# Antibody mutations at an interface with dihydrofolate synthase / folylpolyglutamate synthase

The target was dihydrofolate synthase / folylpolyglutamate synthase from Bacilli.

Target sequence: MDGAHNPHAIKALLATLQERFADYRKEILFTCIKTKALEDMLDLLGAMPDTELTLTHFDDSRATDENVLEEAAKSRNLSYQGWQDFLEQKLTDKKEEKQTVRIVTGSLYFLSQVRAYLMERKNENGYTKD

Starting antibody Fv, with heavy and light chains each numbered sequentially: VH: QVQLVQSGAEVKKPGSSVKVSCKASGGTFSRYSISWVRQAPGQGLEWMGGILPKYGVVNYAQKFQGRVTITADESTSTAYMELSSLRSEDTAVYYCARTSNGGYYYRVGFDVWGQGTLVTVSS VL: AIRMTQSPSSVSASVGDRVTITCRASQGQNNFVAWYQQKPGRAPKLLISTNNKRQSGVPSRFSGGGSGRGFTLTISSLQLEDFATYYCQQTQFLPVTFGQGTKVEIK

Backbone model:
């Protein structure tokens, strides 16, 4: 999970992904707070090799409006999906020869909610990965 | 409405380099990726790589990694592809291509193509 | 990279014939497949984007279809101007990749 929220932070994230996960299929789940840099960040994310980009929204007063993100996804032929549904899909819906890594990014406020959800899910299933 | 005009044909010796230009007109340059595709005589299409000019982000096909350099100049709306250490099997028509609509997303395919540049590599 | 395999490599056909070209991906696709027509000495021309979206000015006899790993281009009634080479392309993941081509020739 990464809180990249501007074009410079996205560039840094992509460089890290290329360095550490070059041989992986990458699945990026992205949303952000309201910003004029949305299009720039989406252009950069779209330039990543072996990557599928999915846009989402999150429930926060600072979040980019759902209709803005949904329209951005439509205009770019990207998936738009609820972030909880995305996380529940796991990697089993891909017929892949490569290993897959999922990257959740775009806002620290969004990552906060995702982290809480994942901890709740682990407790609900009755096991711990330690 | 967007047009791509490429530099003229070239004849090169083995071991040399070639640099092909691709000038865009009639539309926005900096936010649209420019891709390079080659076609050897009687052969199919082969994607070599592409650039997103606004950010200088470049992707290369693995086959050409280390031999190809793709650049862009926003002030002249021109992309360049340079191929080094030329061999006879590099004889091909080299195309630049992009989408006419949308940002960097190649997902709709390339609907704008340059006229092609024949590069002949012979001794 | 995702390999795209076209079949047949060539087909001989007459005006009015129905021609079907197939393209198989080495990995599953989310309908991001494009089809191109190329005539000798000319740049490729985009016919179909996103599996089945015909481009402006492309005759209705051209249609795309398929899903998963298998995709098709169909010419429902071949015309004289349709004798050309056709390429598929996967457009879902960088690096994008082309099929090897299918030549449609006069019988």
């Amino acid at each position: 999970m990464d809180g990249a929220h501007n074009p410079h932070a996205i560039k840094a994230l992509l460089a890290t992904l290329q360095e550490r996960f070059a041989d992986y299929r990458k699945e990026i789940l992205f949303t952000c707070i309201k910003t004029k840099a949305l299009e720039d960040m989406l252009d950069l994310l779209g330039a990543m090799p072996d990557t599928e980009l999915t846009l989402t929204h999150f429930d926060d007063s600072r979040a980019t409006d759902e209709n803005v993100l949904e329209e951005a996804a439509k205009s770019r032929n990207l998936s738009y999906q609820g972030w909880q549904d995305f996380l529940e899909q796991k990697l089993t819906d891909k017929k892949e020869e490569k290993q897959t890594v999922r990257i959740v990014t775009g806002s620290l406020y969004f990552l906060s909610q995702v982290r809480a959800y994942l901890m709740e899910r682990k407790n609900e299933n009755g096991y711990t990965k330690d | 409405q967007v047009q791509l005009v490429q530099s003229g044909a070239e004849v090169k010796k083995p071991g040399s380099s070639v640099k092909v230009s691709c000038k865009a007109s009639g539309g926005t340059f900096s936010r649209y990726s420019i891709s390079w595709v080659r076609q050897a005589p009687g052969q199919g299409l082969e994607w070599m790589g592409g650039i997103l000019p606004k950010y200088g982000v470049v992707n290369y096909a693995q086959k050409f990694q280390g031999r190809v350099t793709i650049t862009a100049d926003e002030s002249t709306s021109t992309a360049y592809m340079e191929l080094s250490s030329l061999r006879s099997e590099d004889t091909a028509v080299y195309y630049c291509a992009r989408t006419s609509n949308g940002g960097y997303y190649y997902r709709v395919g390339f609907d704008v193509w340059g006229q092609g540049t024949l590069v002949t590599v012979s001794s | 990279a995702i390999r795209m395999t076209q079949s047949p490599s060539s087909v001989s056909a007459s005006v009015g014939d129905r021609v079907t070209i197939t393209c198989r991906a080495s990995q599953g696709q989310n309908n991001f497949v494009a089809w191109y027509q190329q005539k000798p000495g000319r740049a490729p021309k985009l016919l179909i984007s996103t599996n089945n979206k015909r481009q402006s000015g492309v005759p209705s006899r051209f249609s795309g279809g398929g899903s998963g790993r298998g995709f098709t281009l169909t010419i429902s009634s071949l015309q004289l101007e349709d004798f050309a080479t056709y390429y598929c392309q996967q457009t879902q993941f960088l690096p994008v990749t082309f099929g090897q081509g299918t030549k449609v020739e006069i019988k």

All structures and outcomes described here were predicted, and none was measured experimentally.

## Step 1: Heavy 105, light 27 and 93

Heavy Tyr105→Ser + light Gln27→Glu + light Phe93→Glu made predicted binding much weaker than in the starting design. The tyrosine had rested against target Gly46 and Leu78, and the phenylalanine against target Arg25 and Asp50 to Glu52, while the glutamine was peripheral. No reliable pose emerged. Removing two rings and placing a carboxylate beside acidic residues may both have contributed.

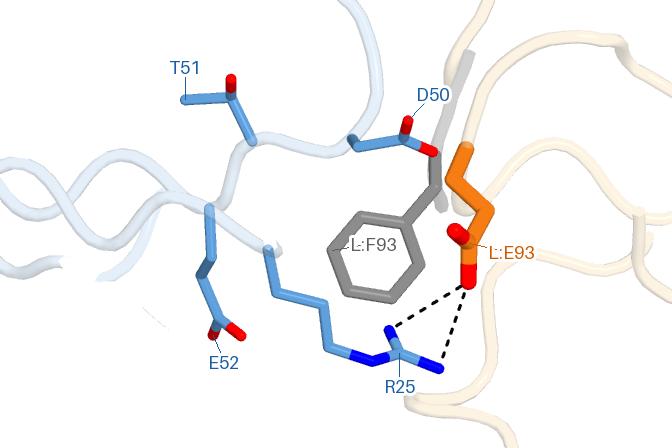
Light Phe93→Glu near target Arg25, Asp50, Thr51 and Glu52, with the old side chain gray, the new one orange and the target blue. Throughout, dashed lines are the polar contacts of just the one model drawn; the text counts only contacts that most of the models share.

## Step 2: Heavy 104 and 105, light 94

The calculation strongly disfavored heavy Tyr104→Trp + heavy Tyr105→Pro + light Leu94→Arg and could not place the antibody confidently. Both tyrosines had covered target Gly46, while the leucine had touched target Ala47 and formed a backbone hydrogen bond with Asp50. Proline may have distorted the loop, and arginine seemed ill suited to a nonpolar contact.

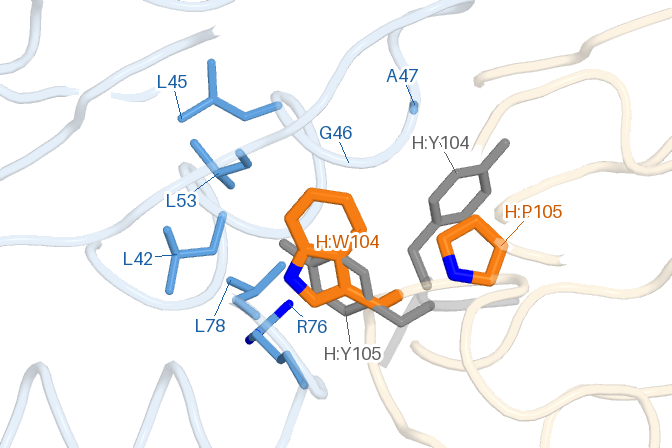
Heavy Tyr104→Trp + Tyr105→Pro near target Gly46, Ala47, Arg76 and Leu78.

## Step 3: Heavy 105 and 106, light 94

Predicted affinity fell sharply with heavy Tyr105→Ser + heavy Tyr106→Ile + light Leu94→Met. The binding geometry became uncertain. Heavy Tyr106 had only grazed target Gly46, and methionine kept light 94 hydrophobic, so lost packing at heavy 105 was a plausible but unisolated cause.

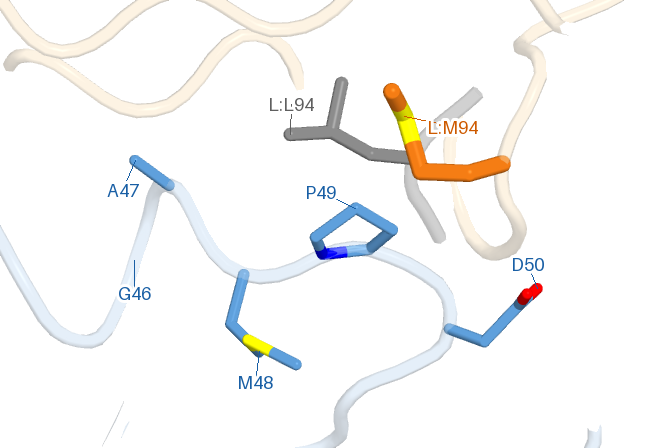
Light Leu94→Met, overlaid on the earlier pose, beside target Gly46 to Asp50.

## Step 4: Heavy 31 and 57, light 93

Heavy Arg31→Val + heavy Val57→Glu + light Phe93→Tyr was heavily disfavored by the calculation, leaving no dependable pose. The arginine had formed a salt bridge with target Asp43, although it also lay near the like-charged Arg76. Besides removing that bridge, the mutations put a charge where heavy Val57 had brushed target Leu44 and Ala47, and added a hydroxyl to the ring at light 93.

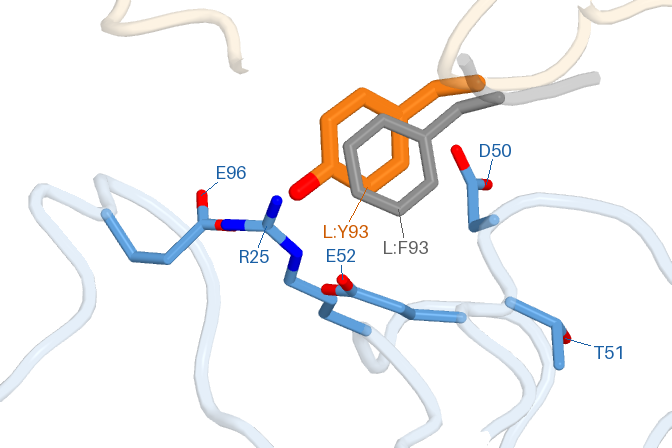
Light Phe93→Tyr, overlaid on the earlier pose, near target Arg25, Asp50 to Glu52 and Glu96.

## Step 5: Heavy 59, light 94

With heavy Asn59→Gly + light Leu94→His, predicted binding was far weaker. The asparagine had hydrogen-bonded to the backbone of target Ala47 and leaned on Pro49, which glycine has no side chain to do. Histidine made the other contact with Ala47 more polar. These changes may have loosened the same patch, though no trustworthy pose was available to confirm it.

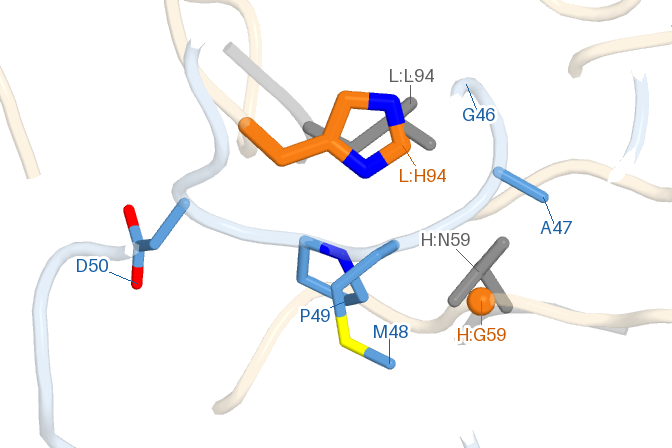
Light Leu94→His + heavy Asn59→Gly beside target Gly46 to Asp50.

## Step 6: Heavy 52 and 55

Heavy Leu52→Tyr + heavy Tyr55→Arg caused a large fall in predicted affinity, and the complex was not confidently modelled. The leucine had sat against target Asp43. The tyrosine had hydrogen-bonded to target Asp40 and covered Asp40, Asp43 and Leu44. Arginine offered a complementary charge, but may have lacked the shape for this helical surface, or the larger residue at heavy 52 may have crowded it.

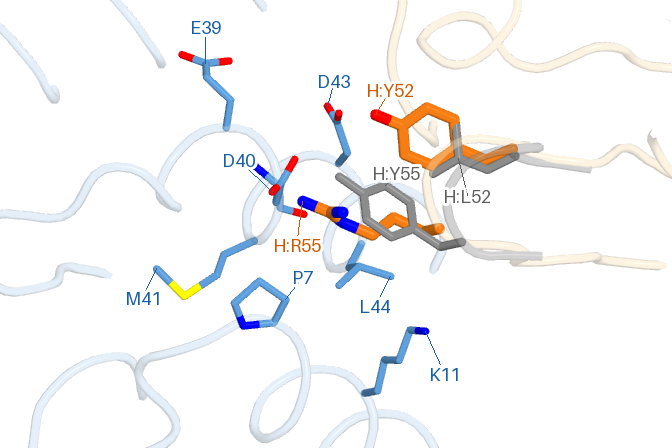
Heavy Tyr55→Arg + Leu52→Tyr, overlaid on the earlier pose, near target Asp40, Asp43 and Leu44.

## Step 7: Heavy 104 and 105

Predicted affinity rose with heavy Tyr104→Gln + heavy Tyr105→Phe, and this variant became the best design so far. Both residues left target Gly46, the glutamine settling against Arg76 and the phenylalanine against Ala47. A flexible polar side chain plausibly suited the arginine, and a nonpolar ring the alanine. The gain came even though heavy Arg107 lost its hydrogen bond to the backbone of target Asn77.

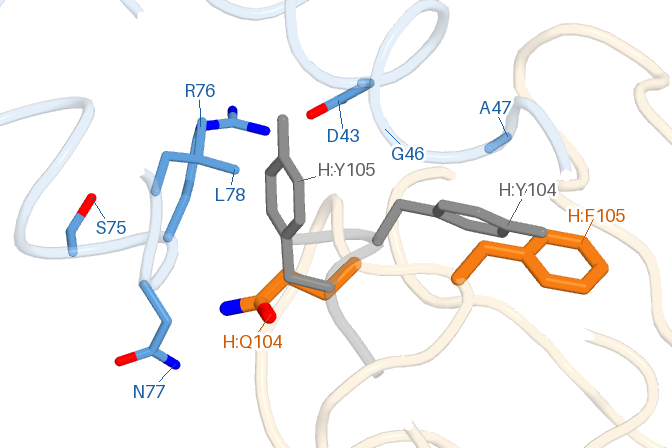
Heavy Tyr104→Gln + Tyr105→Phe near target Gly46, Ala47, Arg76 and Leu78.

## Step 8: Heavy 31 and 105, light 93

Heavy Arg31→His + heavy Phe105→Val + light Phe93→Glu weakened predicted binding relative to the step 7 design. Histidine removed a charge near target Arg76 but made no stable contact, and valine scarcely reached target Ala47. The glutamate replaced packing on target Arg25 with a salt bridge, yet lay close to Asp50, where repulsion may have offset the benefit. Heavy Gln104 also moved from target Arg76 to Leu78.

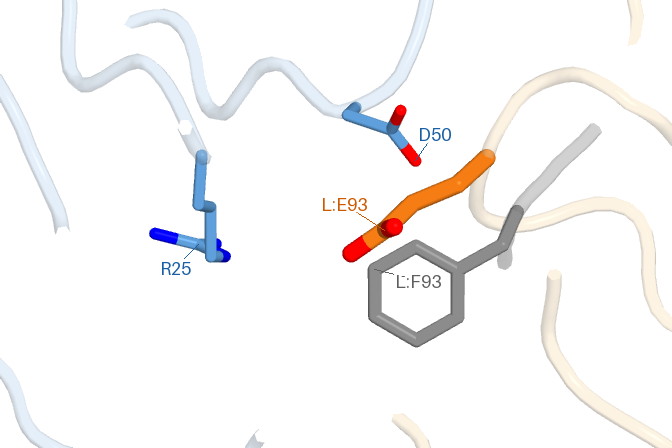
Light Phe93→Glu with target Arg25 and Asp50.

## Step 9: Heavy 55 and 105, light 93

The calculation strongly disfavored heavy Tyr55→Ser + heavy Phe105→Tyr + light Phe93→Glu and found no convincing pose. Heavy Tyr55 had hydrogen-bonded to target Asp40 and Asp43 while covering Leu44, a span probably beyond serine's reach. The accompanying mutations added polarity where rings had met target Ala47 and Arg25.

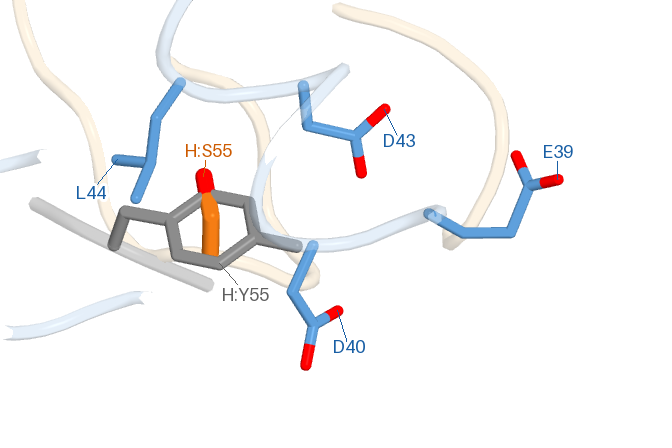
Heavy Tyr55→Ser near target Glu39, Asp40, Asp43 and Leu44.

## Step 10: Heavy 107 and 108

Predicted affinity fell after heavy Arg107→Gln + heavy Val108→Thr. In the best design so far, the arginine formed a salt bridge with target Glu52 and a hydrogen bond to the Thr51 backbone. The shorter, neutral glutamine kept neither and only skimmed target Arg76 to Leu78. Heavy 108 remained marginal, making the arginine's loss the likelier explanation.

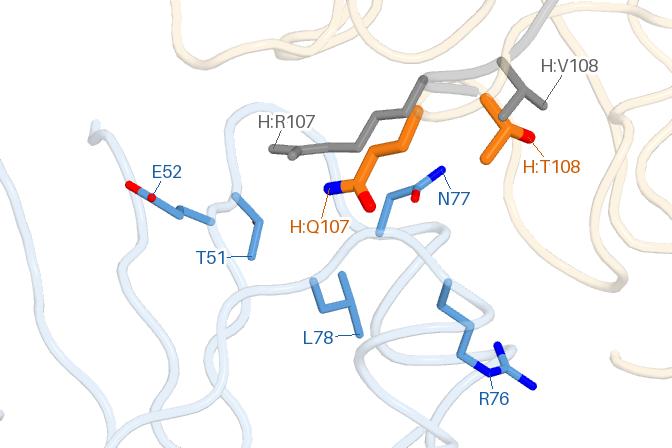
Heavy Arg107→Gln + Val108→Thr near target Thr51, Glu52 and Arg76 to Leu78.

## Step 11: Heavy 55, light 52 and 93

Heavy Tyr55→His + light Asn52→Asp + light Phe93→Ile strengthened predicted binding, and all three mutations were carried forward. Histidine gave up the hydrogen bond to target Asp40 but retained the one to Asp43, the backbone bond to Lys11 and the packing along the helix. Light 52 had no persistent contact before or after, and light 93 lost its contact with target Arg25. These contacts did not explain the gain.

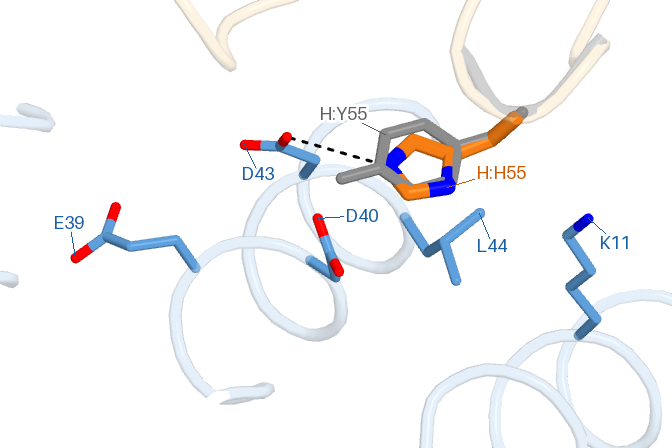
Heavy Tyr55→His near target Lys11, Asp40, Asp43 and Leu44.

## Step 12: Heavy 104, light 50

Against the step 11 design, heavy Gln104→Tyr + light Thr50→His lowered predicted affinity greatly. The glutamine had lain along target Arg76 and hydrogen-bonded to its backbone, whereas tyrosine returned to Gly46. The pose shifted, heavy Gly103 also lost its bond to target Arg76, and light 50 no longer brushed target Asn77. Together with step 7, this suggested that glutamine suited heavy 104 better than tyrosine.

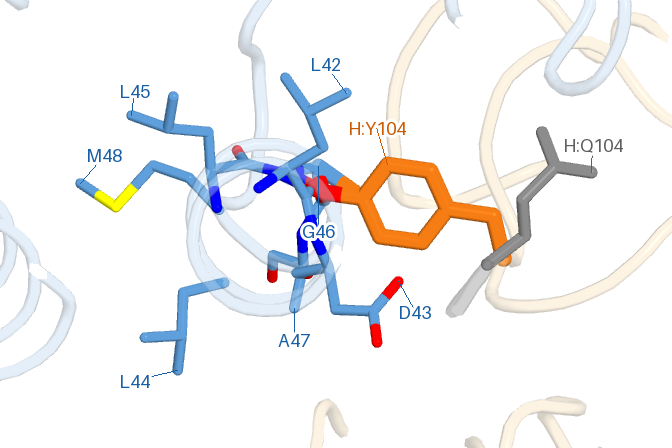
Heavy Gln104→Tyr beside target Leu42 to Met48.

## Step 13: Heavy 55, 59 and 103

Predicted binding was much weaker for heavy His55→Asn + heavy Asn59→Trp + heavy Gly103→His, whose placement was unreliable. Asparagine removed the ring over target Asp40, Asp43 and Leu44. Bulky side chains also replaced two small residues that had hydrogen-bonded to target Ala47 and Arg76. Lost packing and crowding were both possible causes.

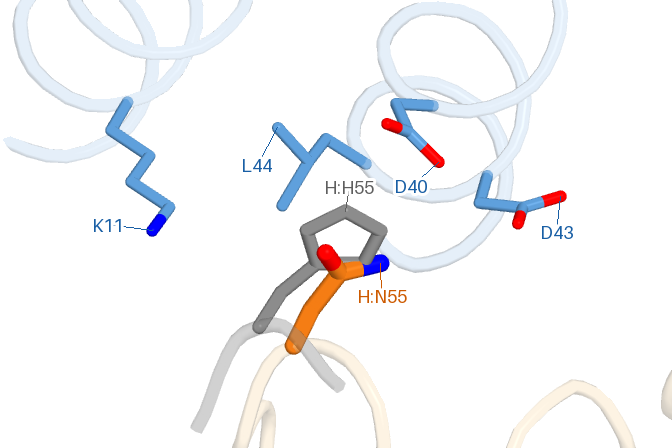
Heavy His55→Asn near target Lys11, Asp40, Asp43 and Leu44.

## Step 14: Heavy 33 and 103, light 94

Heavy Ser33→Ala + heavy Gly103→Leu + light Leu94→Ile was favored by the calculation and became the best design so far. Heavy 33 made no lasting contact, while heavy 103 exchanged its backbone bond to target Arg76 for packing on Asp43. Light 94, previously touching only target Pro49, added packing on Ala47 and a backbone hydrogen bond with Asp50.

In the shifted pose, light Gln92 hydrogen-bonded to target Glu52, light Ile93 met target Asp50, and heavy Arg107 met target Asn77. The new contacts apparently outweighed the loss of heavy Phe105's packing on target Ala47 and two hydrogen bonds from heavy Tyr106 to the target backbone.

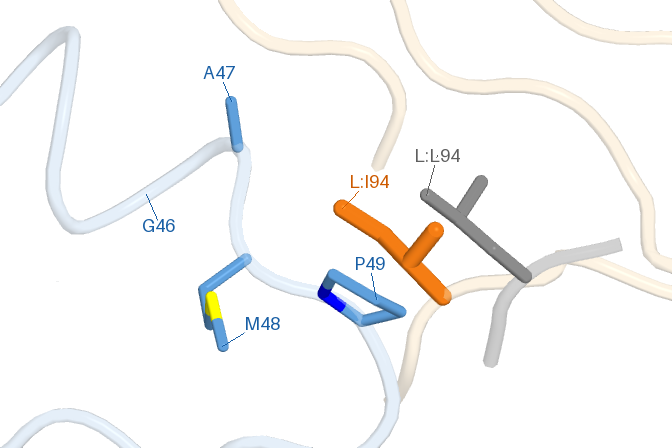
Light Leu94→Ile beside target Gly46 to Pro49.

## Step 15: Heavy 57 and 105

Heavy Val57→Thr + heavy Phe105→Leu left predicted affinity essentially unchanged and was not retained. Threonine, similar in shape to valine, kept the glancing contact with target Leu44 and Ala47. The phenylalanine had by now only grazed target Ala47, so leucine's lack of contact probably cost little.

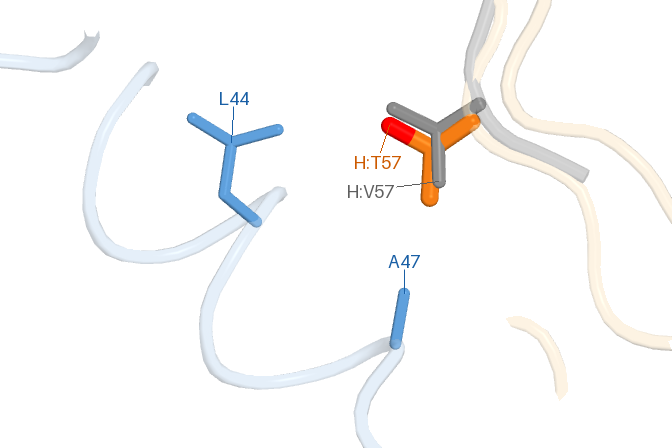
Heavy Val57→Thr near target Leu44 and Ala47.

## Step 16: Heavy 59 and 101

Predicted affinity dropped steeply with heavy Asn59→Gly + heavy Asn101→Asp. Glycine lost the hydrogen bond to the backbone of target Ala47, while heavy 101 stayed peripheral near target Ser75 and Asn77. Heavy Gln104 lost its packing on target Arg76, and both heavy Arg107 and light Gln92 lost their bonds to target Glu52. New contacts with target Asp23, Leu44 and Ala47 apparently did not compensate.

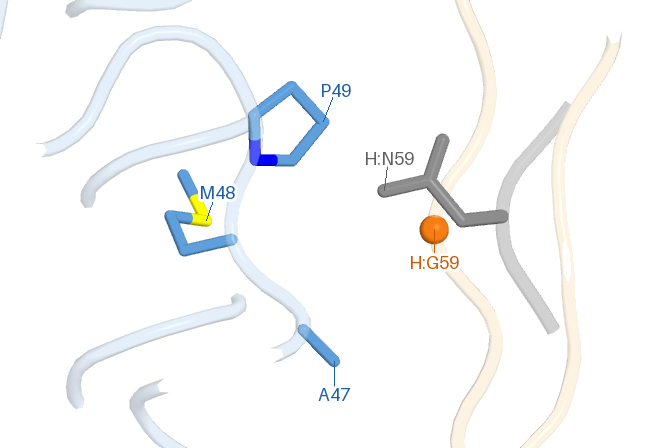
Heavy Asn59→Gly near target Ala47, Met48 and Pro49.

## The final design and the target's preferences

The step 14 design, combining the mutations of steps 7, 11 and 14, was the best overall. Its predicted binding was far stronger than that of the starting design, and its interface was modelled with moderate confidence.

Final sequences: VH: QVQLVQSGAEVKKPGSSVKVSCKASGGTFSRYAISWVRQAPGQGLEWMGGILPKHGVVNYAQKFQGRVTITADESTSTAYMELSSLRSEDTAVYYCARTSNGLQFYRVGFDVWGQGTLVTVSS VL: AIRMTQSPSSVSASVGDRVTITCRASQGQNNFVAWYQQKPGRAPKLLISTNDKRQSGVPSRFSGGGSGRGFTLTISSLQLEDFATYYCQQTQIIPVTFGQGTKVEIK

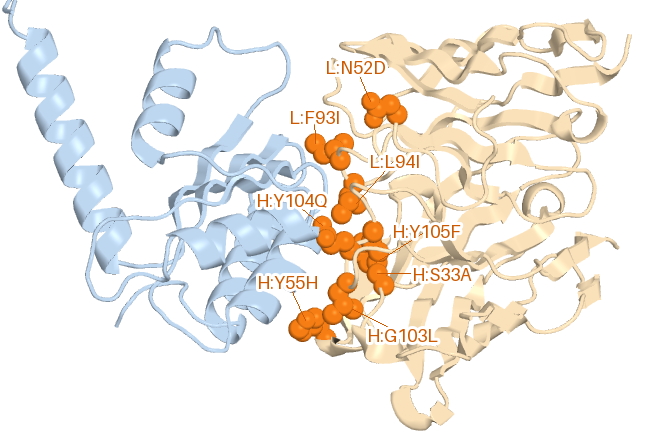
The final complex, with the target pale blue, the antibody pale orange and side chains differing from the start as orange spheres.

Because mutations were made in groups, the preferences at single positions remained inferences. Along the target helix from Asp40 to Ala47, the predictions favored a positive charge at heavy 54, a hydrogen-bonding ring at heavy 55, leucines at heavy 52 and 103, and tyrosine at heavy 106. Asparagine at heavy 59 held the backbone of target Ala47. Around target Pro49 to Glu52, the favored arrangement had isoleucines at light 93 and 94, with light Gln92 and heavy Arg107 engaging the glutamate. Heavy Gln104 suited target Arg76, and light Phe32 covered target Asn77.

The predictions disfavored variants with glutamate at light 93 near target Asp50, arginine, histidine or methionine at light 94, or glycine or tryptophan at heavy 59. They also argued against removing the ring at heavy 55 or the charge at heavy 107, and against a large aromatic residue at heavy 104.